# Fitting a nanobody to a glutaredoxin helix, loop and strand

This site on a glutaredoxin family protein from a Pyrinomonadaceae bacterium poses a mixed chemical problem. A binder must cover exposed hydrophobic side chains, accommodate neighboring charges and satisfy backbone groups along a strand.

Target: MTRKPHVRFYTRLGCHLCDEAKREIRLAGSFEDYTFEETDVDTDAGLVKRFGMDVPVMTIDEVVVFKHRLTAQEFIRQLRNFSERCH

Starting nanobody, numbered sequentially along the chain: QVQLVESGGGLVQAGGSLRLSCTASGRTSDIDAIAWFRQAPGKERDRVSAILWSGDSTWYHDSVKGRFTISRDNAKNTVYLQMNSLKPEDTAVYYCAANVFRGRRVVSVIAYWGQGTQVTVSS

Folding the sequences together gives this model.
């Protein structure tokens, strides 16, 4: 039926755009159930290599859904899509 | 858990005003944001306005900007939607919703919804 999507938000200390994106998503969020985890890319050399030039980066269920520019409307659409998947 | 109760709906003439209240009870310390949604007959539920529980940031749908104002009282358990210059197209059941955060490193975000309050704007 429905699964609780897992959202991971990749950030870096001092990333103003990351902070603003997070606030925007919280205000314009889906108001649906999900799990959320922030990950500082600088804690892992592999994450620095993979995402360090792209923050903020968001994945849902480990699928990259946004890089750089995160729109609240697309976040809501992606959350609904992943919530409705049958597993 | 968290319970949300809406109040303040009713019948009003076009151009009039109403003030909706959303009162939260239960484990309210974990609330992150409160939003108002509305649903007109035969339509999907639309986001109207939102406020962070801290009160520091607000959001408005373009269709209500300049007419509606979302706010919190000093007690921080009640959120208001002041609706001015009401139009017949504002007629809907209005719902408040809360996102509740649980956990530390991995946060469960849980949505709670009120039962709704009817707003009817007559021409």
């Amino acid at each position: 039926m429905t699964r609780k999507p897992h959202v991971r938000f990749y950030t870096r200390l001092g990333c103003h755009l990351c902070d603003e994106a997070k606030r925007e998503i919280r205000l314009a969020g889906s108001f649906e159930d999900y799990t959320f985890e922030e990950t500082d890319v600088d804690t892992d050399a592999g994450l620095v290599k993979r995402f360090g030039m792209d923050v903020p980066v968001m994945t849902i269920d480990e699928v990259v859904v946004f890089k750089h520019r995160l729109t609240a409307q697309e976040f809501i659409r992606q959350l609904r899509n992943f919530s409705e998947r049958c597993h | 858990q968290v319970q949300l109760v809406e109040s303040g709906g009713g019948l009003v003439q076009a151009g009039g005003s109403l003030r909706l209240s959303c009162t939260a009870s239960g484990r309210t310390s974990d609330i992150d944001a409160i939003a108002w949604f509305r649903q007109a007959p035969g339509k999907e539920r639309d986001r109207v306005s939102a406020i962070l529980w801290s009160g520091d940031s607000t959001w408005y749908h373009d269709s209500v900007k300049g007419r509606f104002t979302i706010s919190r009282d000093n007690a921080k358990n009640t959120v208001y939607l002041q609706m001015n210059s009401l139009k017949p197209e504002d007629t809907a059941v209005y719902y408040c919703a809360a996102n509740v955060f649980r956990g530390r490193r991995v946060v469960s975000v849980i949505a709670y919804w009120g039962q709704g309050t009817q707003v009817t704007v007559s021409s």

All structures and outcomes here come from prediction, with no assay behind them. Every mutation is in the binder, and each mutant is compared with the template, the best design so far.

## 1. D32E/A111W

Binder D32 forms a salt bridge with target R26, while A111 lies against target F31 and E32 and hydrogen-bonds through its backbone to target D33. The prediction places this mutant below the template. E32 keeps the bridge, but W111 shifts to target A28, G29 and S30 and loses the hydrogen bond, suggesting that the indole is too bulky.

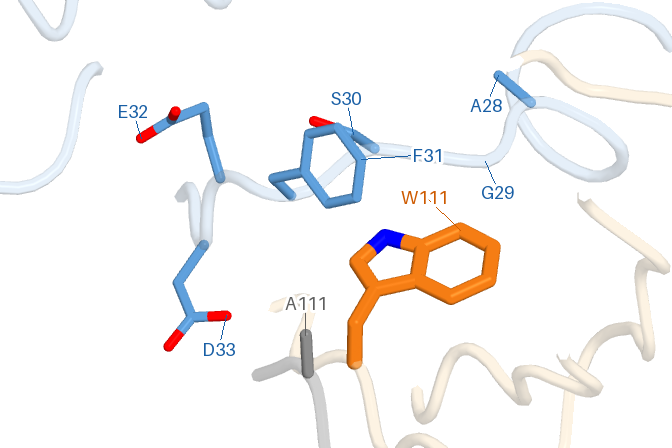
A111W beside target A28 through D33, with the old side chain gray, the new one orange and target residues blue. These views use one predicted model apiece and draw its polar contacts as dashes; the discussion ignores those that don't recur across predictions.

## 2. D32L/I110P

Binder D32 pairs with target R26, and I110 grazes target K4 and D33. The complex is predicted to be far weaker, with no reliable pose. Leucine removes a charge, and proline may distort the neighboring CDR3 backbone.

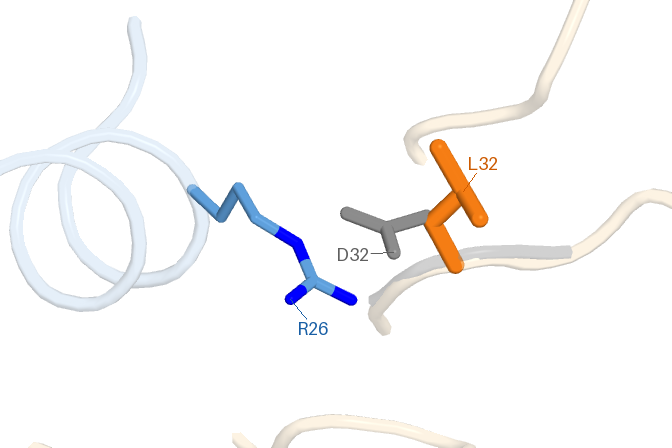
D32L near target R26, overlaid on the earlier pose.

## 3. A50L/A97S/A98I

Binder A50 touches target L27, A97 touches target F31, and A98 only brushes that ring. With these mutations, the binder is expected to bind about equally well, so the template stands. L50 and S97 keep the same partners and I98 has no stable one, so the added bulk apparently buys little.

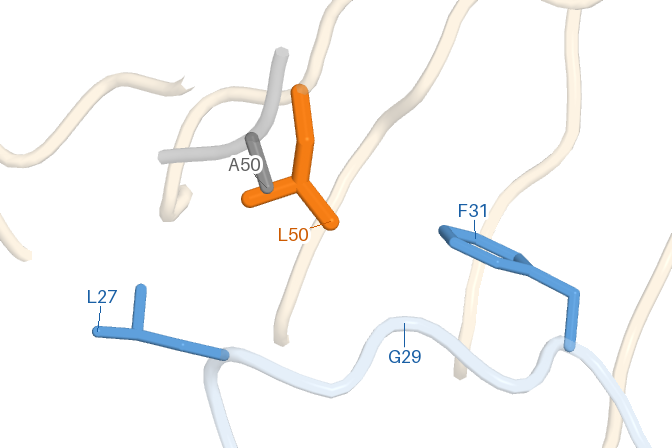
A50L beside target L27, G29 and F31.

## 4. S57L/V109L

Binder S57 rests on target L27, and V109 both contacts target Y34 and pairs with its backbone. This mutant ranks below the template in the prediction. No dependable pose emerges. Valine's β-branching may suit the strand pairing better than leucine does, though S57L could also be responsible.

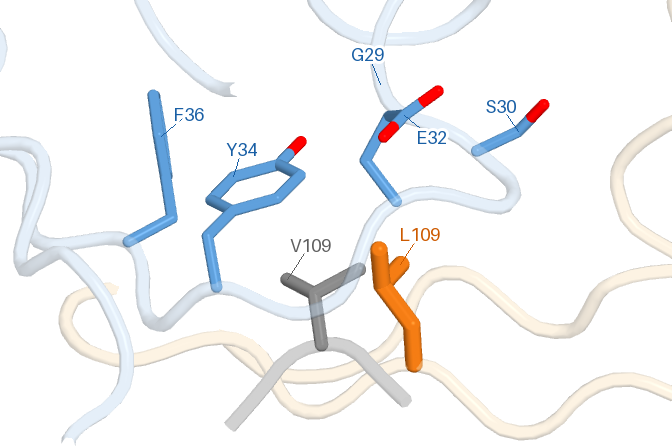
V109L among target G29, S30, E32, Y34 and F36.

## 5. T58V/N99Y/R105P

Binder T58 skims target L27, N99 touches target F31, and R105 forms a salt bridge with target E37. Modelled binding is far weaker, and the pose is uncertain. Tyrosine may crowd the target loop, while proline removes a charge and constrains CDR3.

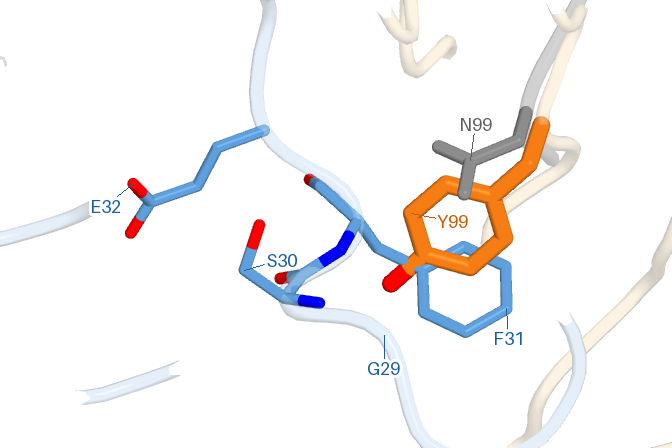
N99Y near target G29 through E32, overlaid on the earlier pose.

## 6. I51T/F101W

Binder I51 and F101 make only glancing contact with target L27 and R26, respectively. With both replaced, the binder is predicted to bind better, and this mutant becomes the template. T51 stays peripheral, whereas W101 settles against target R26 and F36. The larger ring is the likelier contributor, although neither mutation is tested alone.

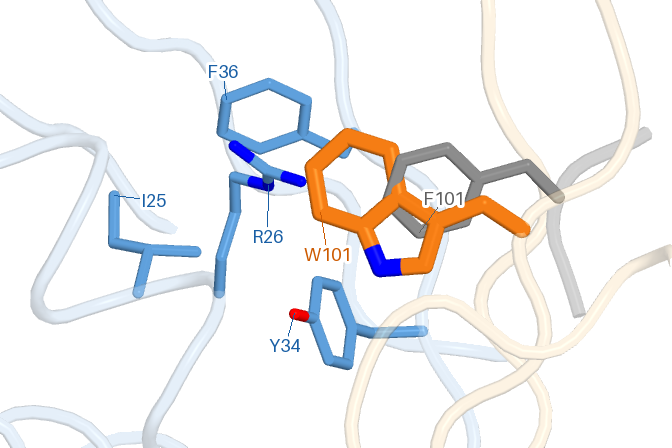
F101W beside target I25, R26, Y34 and F36.

## 7. V107H

Binder V107 makes a backbone hydrogen bond with the backbone of target F36. The prediction puts the mutant level with the template, which stays. Histidine keeps the bond and adds contact with F36, suggesting that the main chain does the important work here.

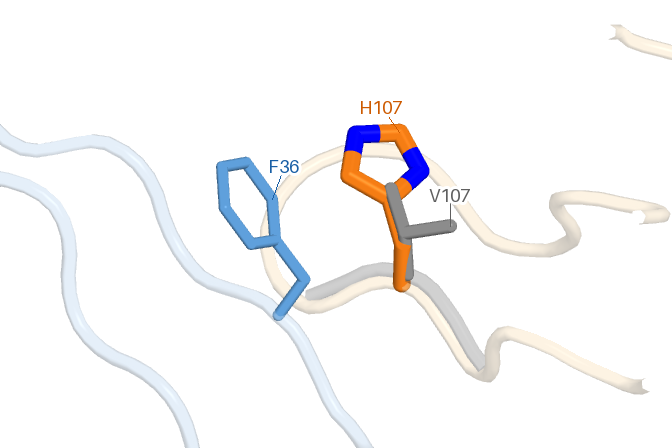
V107H next to target F36.

## 8. L52Q/S108P

Binder L52 covers target R26 and L27, and S108 lightly touches target K4, Y34 and T35. The complex is computed to be much weaker and has no trustworthy pose. Glutamine puts a polar group on a hydrophobic patch, and proline may kink the segment between the strand-pairing residues V107 and V109.

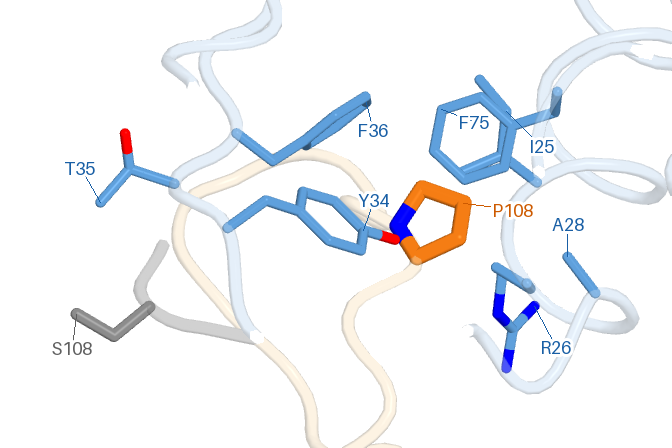
S108P near target Y34, T35 and F36, overlaid on the earlier pose.

## 9. D32S

Binder D32 supplies the salt bridge to target R26. With serine there, predicted binding is about the same, and the template is kept. S32 hardly reaches R26, binder R105 loses its bridge to target E37, and W101 gains contact with target I25. The aspartate's charge appears dispensable.

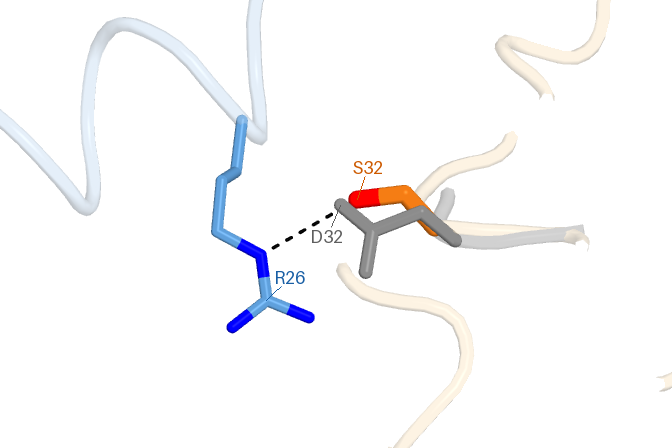
D32S next to target R26.

## 10. D32S/A33P/A111V

Binder D32 pairs with target R26, A33 grazes the same arginine, and the A111 backbone bonds to target D33. The prediction ranks this mutant higher, making it the template. S32 hydrogen-bonds to the R26 backbone, and P33 meets target L27 and G29. V111 keeps its bond and touches target F31 and E32. Since D32S alone is neutral, the gain probably involves the snug nonpolar fit of P33, V111 or both.

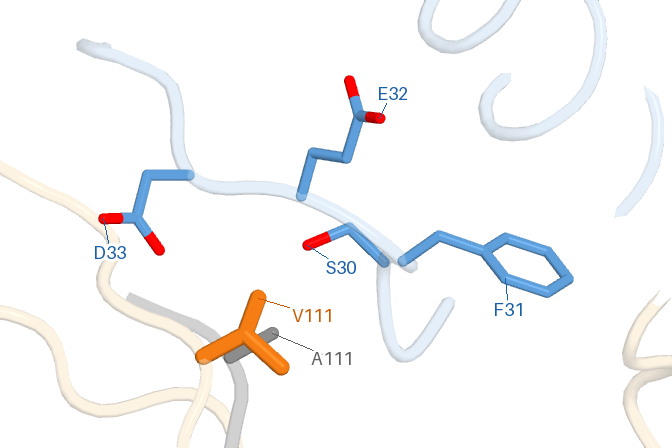
A111V beside target S30, F31, E32 and D33.

## 11. T51W/S108G/I110T

Binder T51 and S108 lightly touch target L27 and the K4/Y34/T35 patch, respectively, while I110 lies against target D33. Predicted binding falls sharply, leaving no credible pose. Tryptophan could disrupt CDR2, or glycine could loosen the pairing strand, but the effects cannot be separated here.

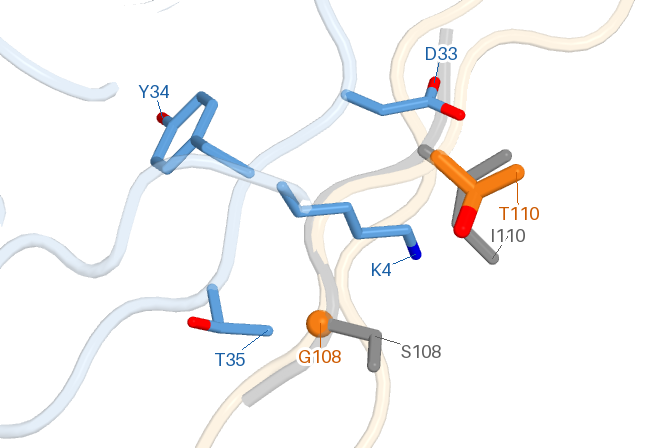
S108G and I110T near target K4, D33, Y34 and T35.

## 12. I110T

Binder I110 presents a hydrocarbon side chain to target D33. With threonine instead, the binder is expected to bind better, and the mutant becomes the template. T110 keeps the contact, and a small polar group plausibly suits the carboxylate better. The previous mutant's drop therefore points to T51W, S108G or both.

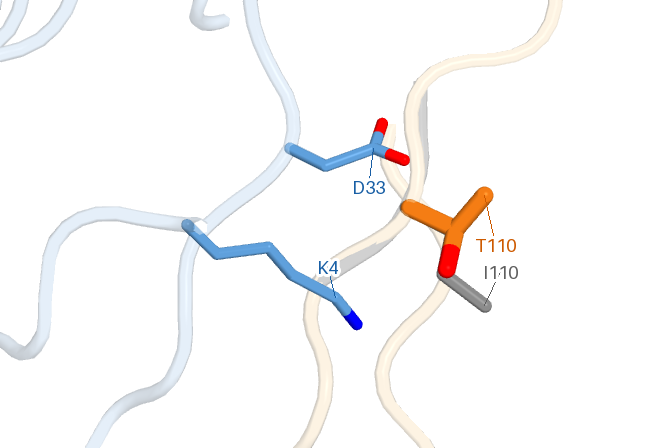
I110T beside target K4 and D33.

## 13. P33E/T51H/V107R

Binder P33 sits on target L27 and G29, T51 skims L27, and V107 pairs with the target F36 backbone. The prediction places this mutant far below the template. R107 preserves the pairing and H51 has no consistent contact, but E33 moves to target F31. Binder S32 loses its bond to target R26, and R45 and R47 lose contacts. CDR1 seems to be displaced, and new contacts with F31 do not compensate.

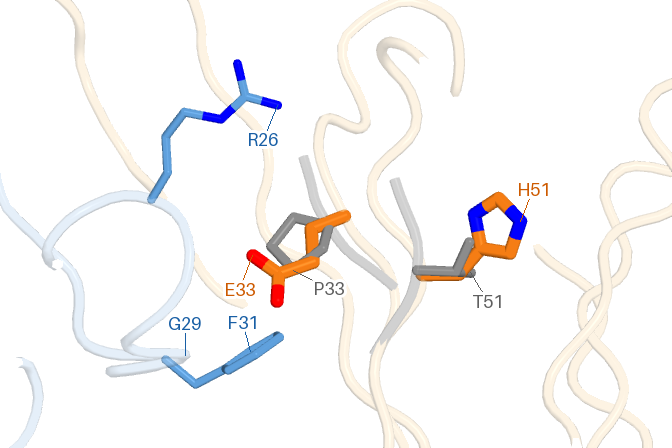
P33E and T51H near target R26, G29 and F31, with the old binder overlaid on the new pose.

## 14. T58Y/N99Y/V106Q

Binder T58 grazes target L27, and V106 touches target E37. N99 now lies against target G29 and hydrogen-bonds to both the backbone and side chain of target S30. The modelled complex is far weaker. Y58 stays marginal, Q106 shifts to target H6 and T35, and Y99 keeps only the backbone bond. Binder S32 and P33 also lose contacts. Both mutants containing N99Y fare poorly, consistent with crowding, though neither isolates it.

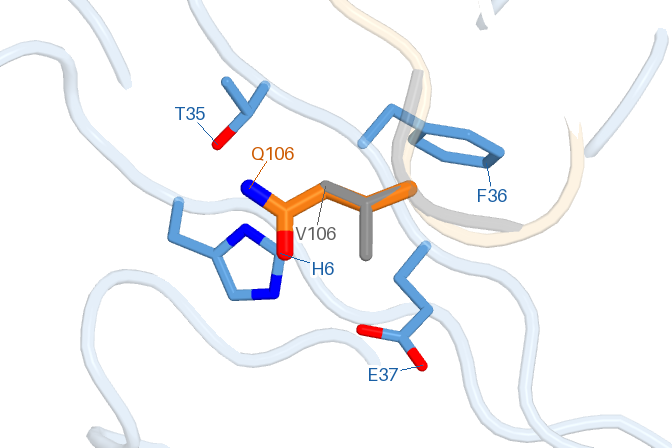
V106Q beside target H6, T35, F36 and E37.

## 15. L52M/W101L/V111W

Binder L52 covers target R26 and L27, and W101 spans target I25, R26 and F36. V111 touches target E32 and bonds to target D33. With these mutations, the binder is predicted to bind much worse. M52 makes only faint contact, L101 retains only R26, and W111 again gives up the D33 bond. Too little bulk at 101 and too much at 111 are plausible causes.

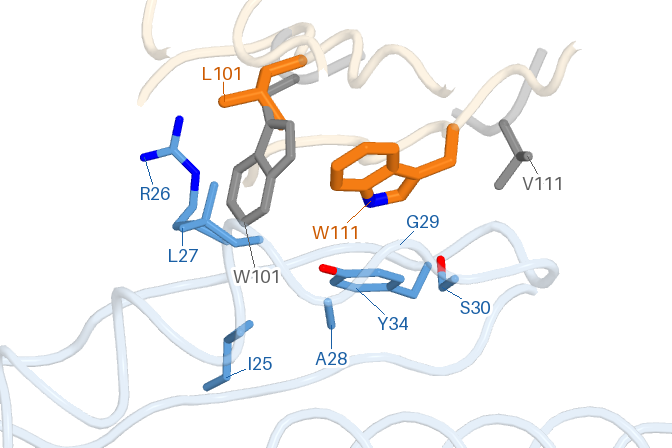
V111W and W101L near target I25 through S30 and Y34.

## 16. S57D/R105S

Binder S57 hydrogen-bonds to target R23 and touches target L27, while R105 pairs with target E37. The prediction puts this mutant far below the template. D57 gains a salt bridge to R23, but S105 scarcely reaches target F36 and E37. Losing the arginine may outweigh the new bridge.

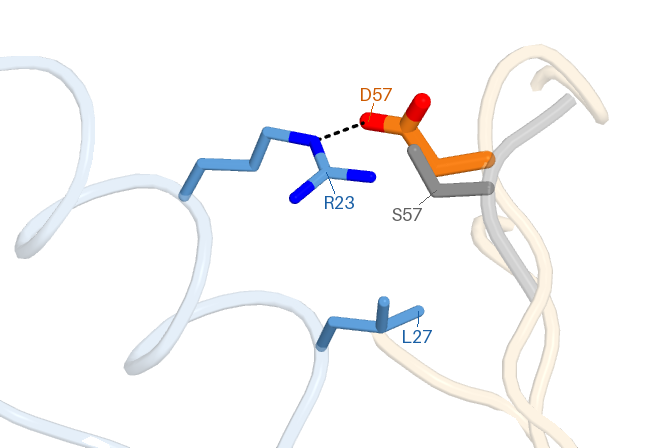
S57D beside target R23 and L27.

## 17. L52V/S57D/S108T

Binder L52 covers target R26 and L27, S57 contacts target R23 and L27, and S108 brushes target K4, Y34 and T35. The complex is predicted to be tighter, and this mutant becomes the template. V52 and D57 both touch L27, with no bridge to R23, and binder S32 gains packing against R26. T108 keeps the same light contacts. Threonine may favor the strand conformation, but the contacts do not clearly explain the gain. That D57 is tolerated here casts further suspicion on R105S.

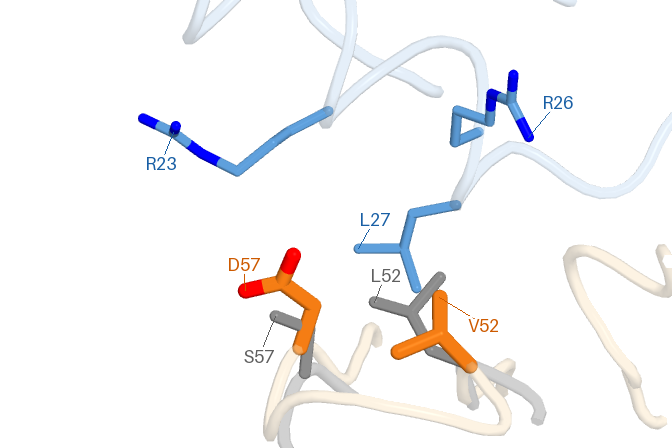
L52V and S57D beside target R23, R26 and L27.

## The resulting design

The best design overall is mutant 17, which carries D32S/A33P/I51T/L52V/S57D/F101W/S108T/I110T/A111V. It is predicted to bind far better than the starting nanobody, with a confidently modelled interface.

Final sequence: QVQLVESGGGLVQAGGSLRLSCTASGRTSDISPIAWFRQAPGKERDRVSATVWSGDDTWYHDSVKGRFTISRDNAKNTVYLQMNSLKPEDTAVYYCAANVWRGRRVVTVTVYWGQGTQVTVSS

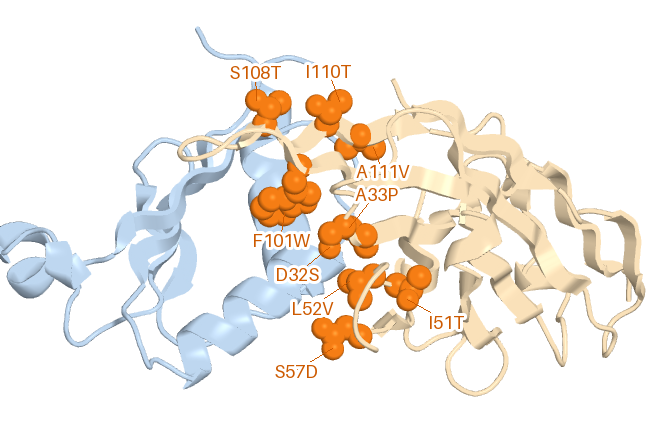
The final complex, with the target pale blue, the binder pale orange and the mutated side chains as orange spheres.

## What this target wants

The predictions favor an extended CDR3 whose backbone at 107 and 109 pairs with target F36 and Y34. Around that pairing, they favor threonine at binder 110 beside target D33, a modest side chain such as valine at 111, and arginine at 105 facing target E37. The side chain at 107 has some latitude.

Target F31 is covered by framework residues F37, R45, R47 and W113, and target L27 by binder P33, V52, D57 and W59. The best models also place a large aromatic at 101 against target I25, R26 and F36. Small polar residues at 32 and 99 reach the backbone of target R26 and S30, and salt bridges to target R23 or R26 appear unnecessary.

The predictions disfavor mutants with tryptophan at 111, tyrosine at 99, glutamate at 33, glycine at 108, or proline at 105, 108 or 110. Each of these is seen only alongside other mutations, so the individual warnings remain inferences.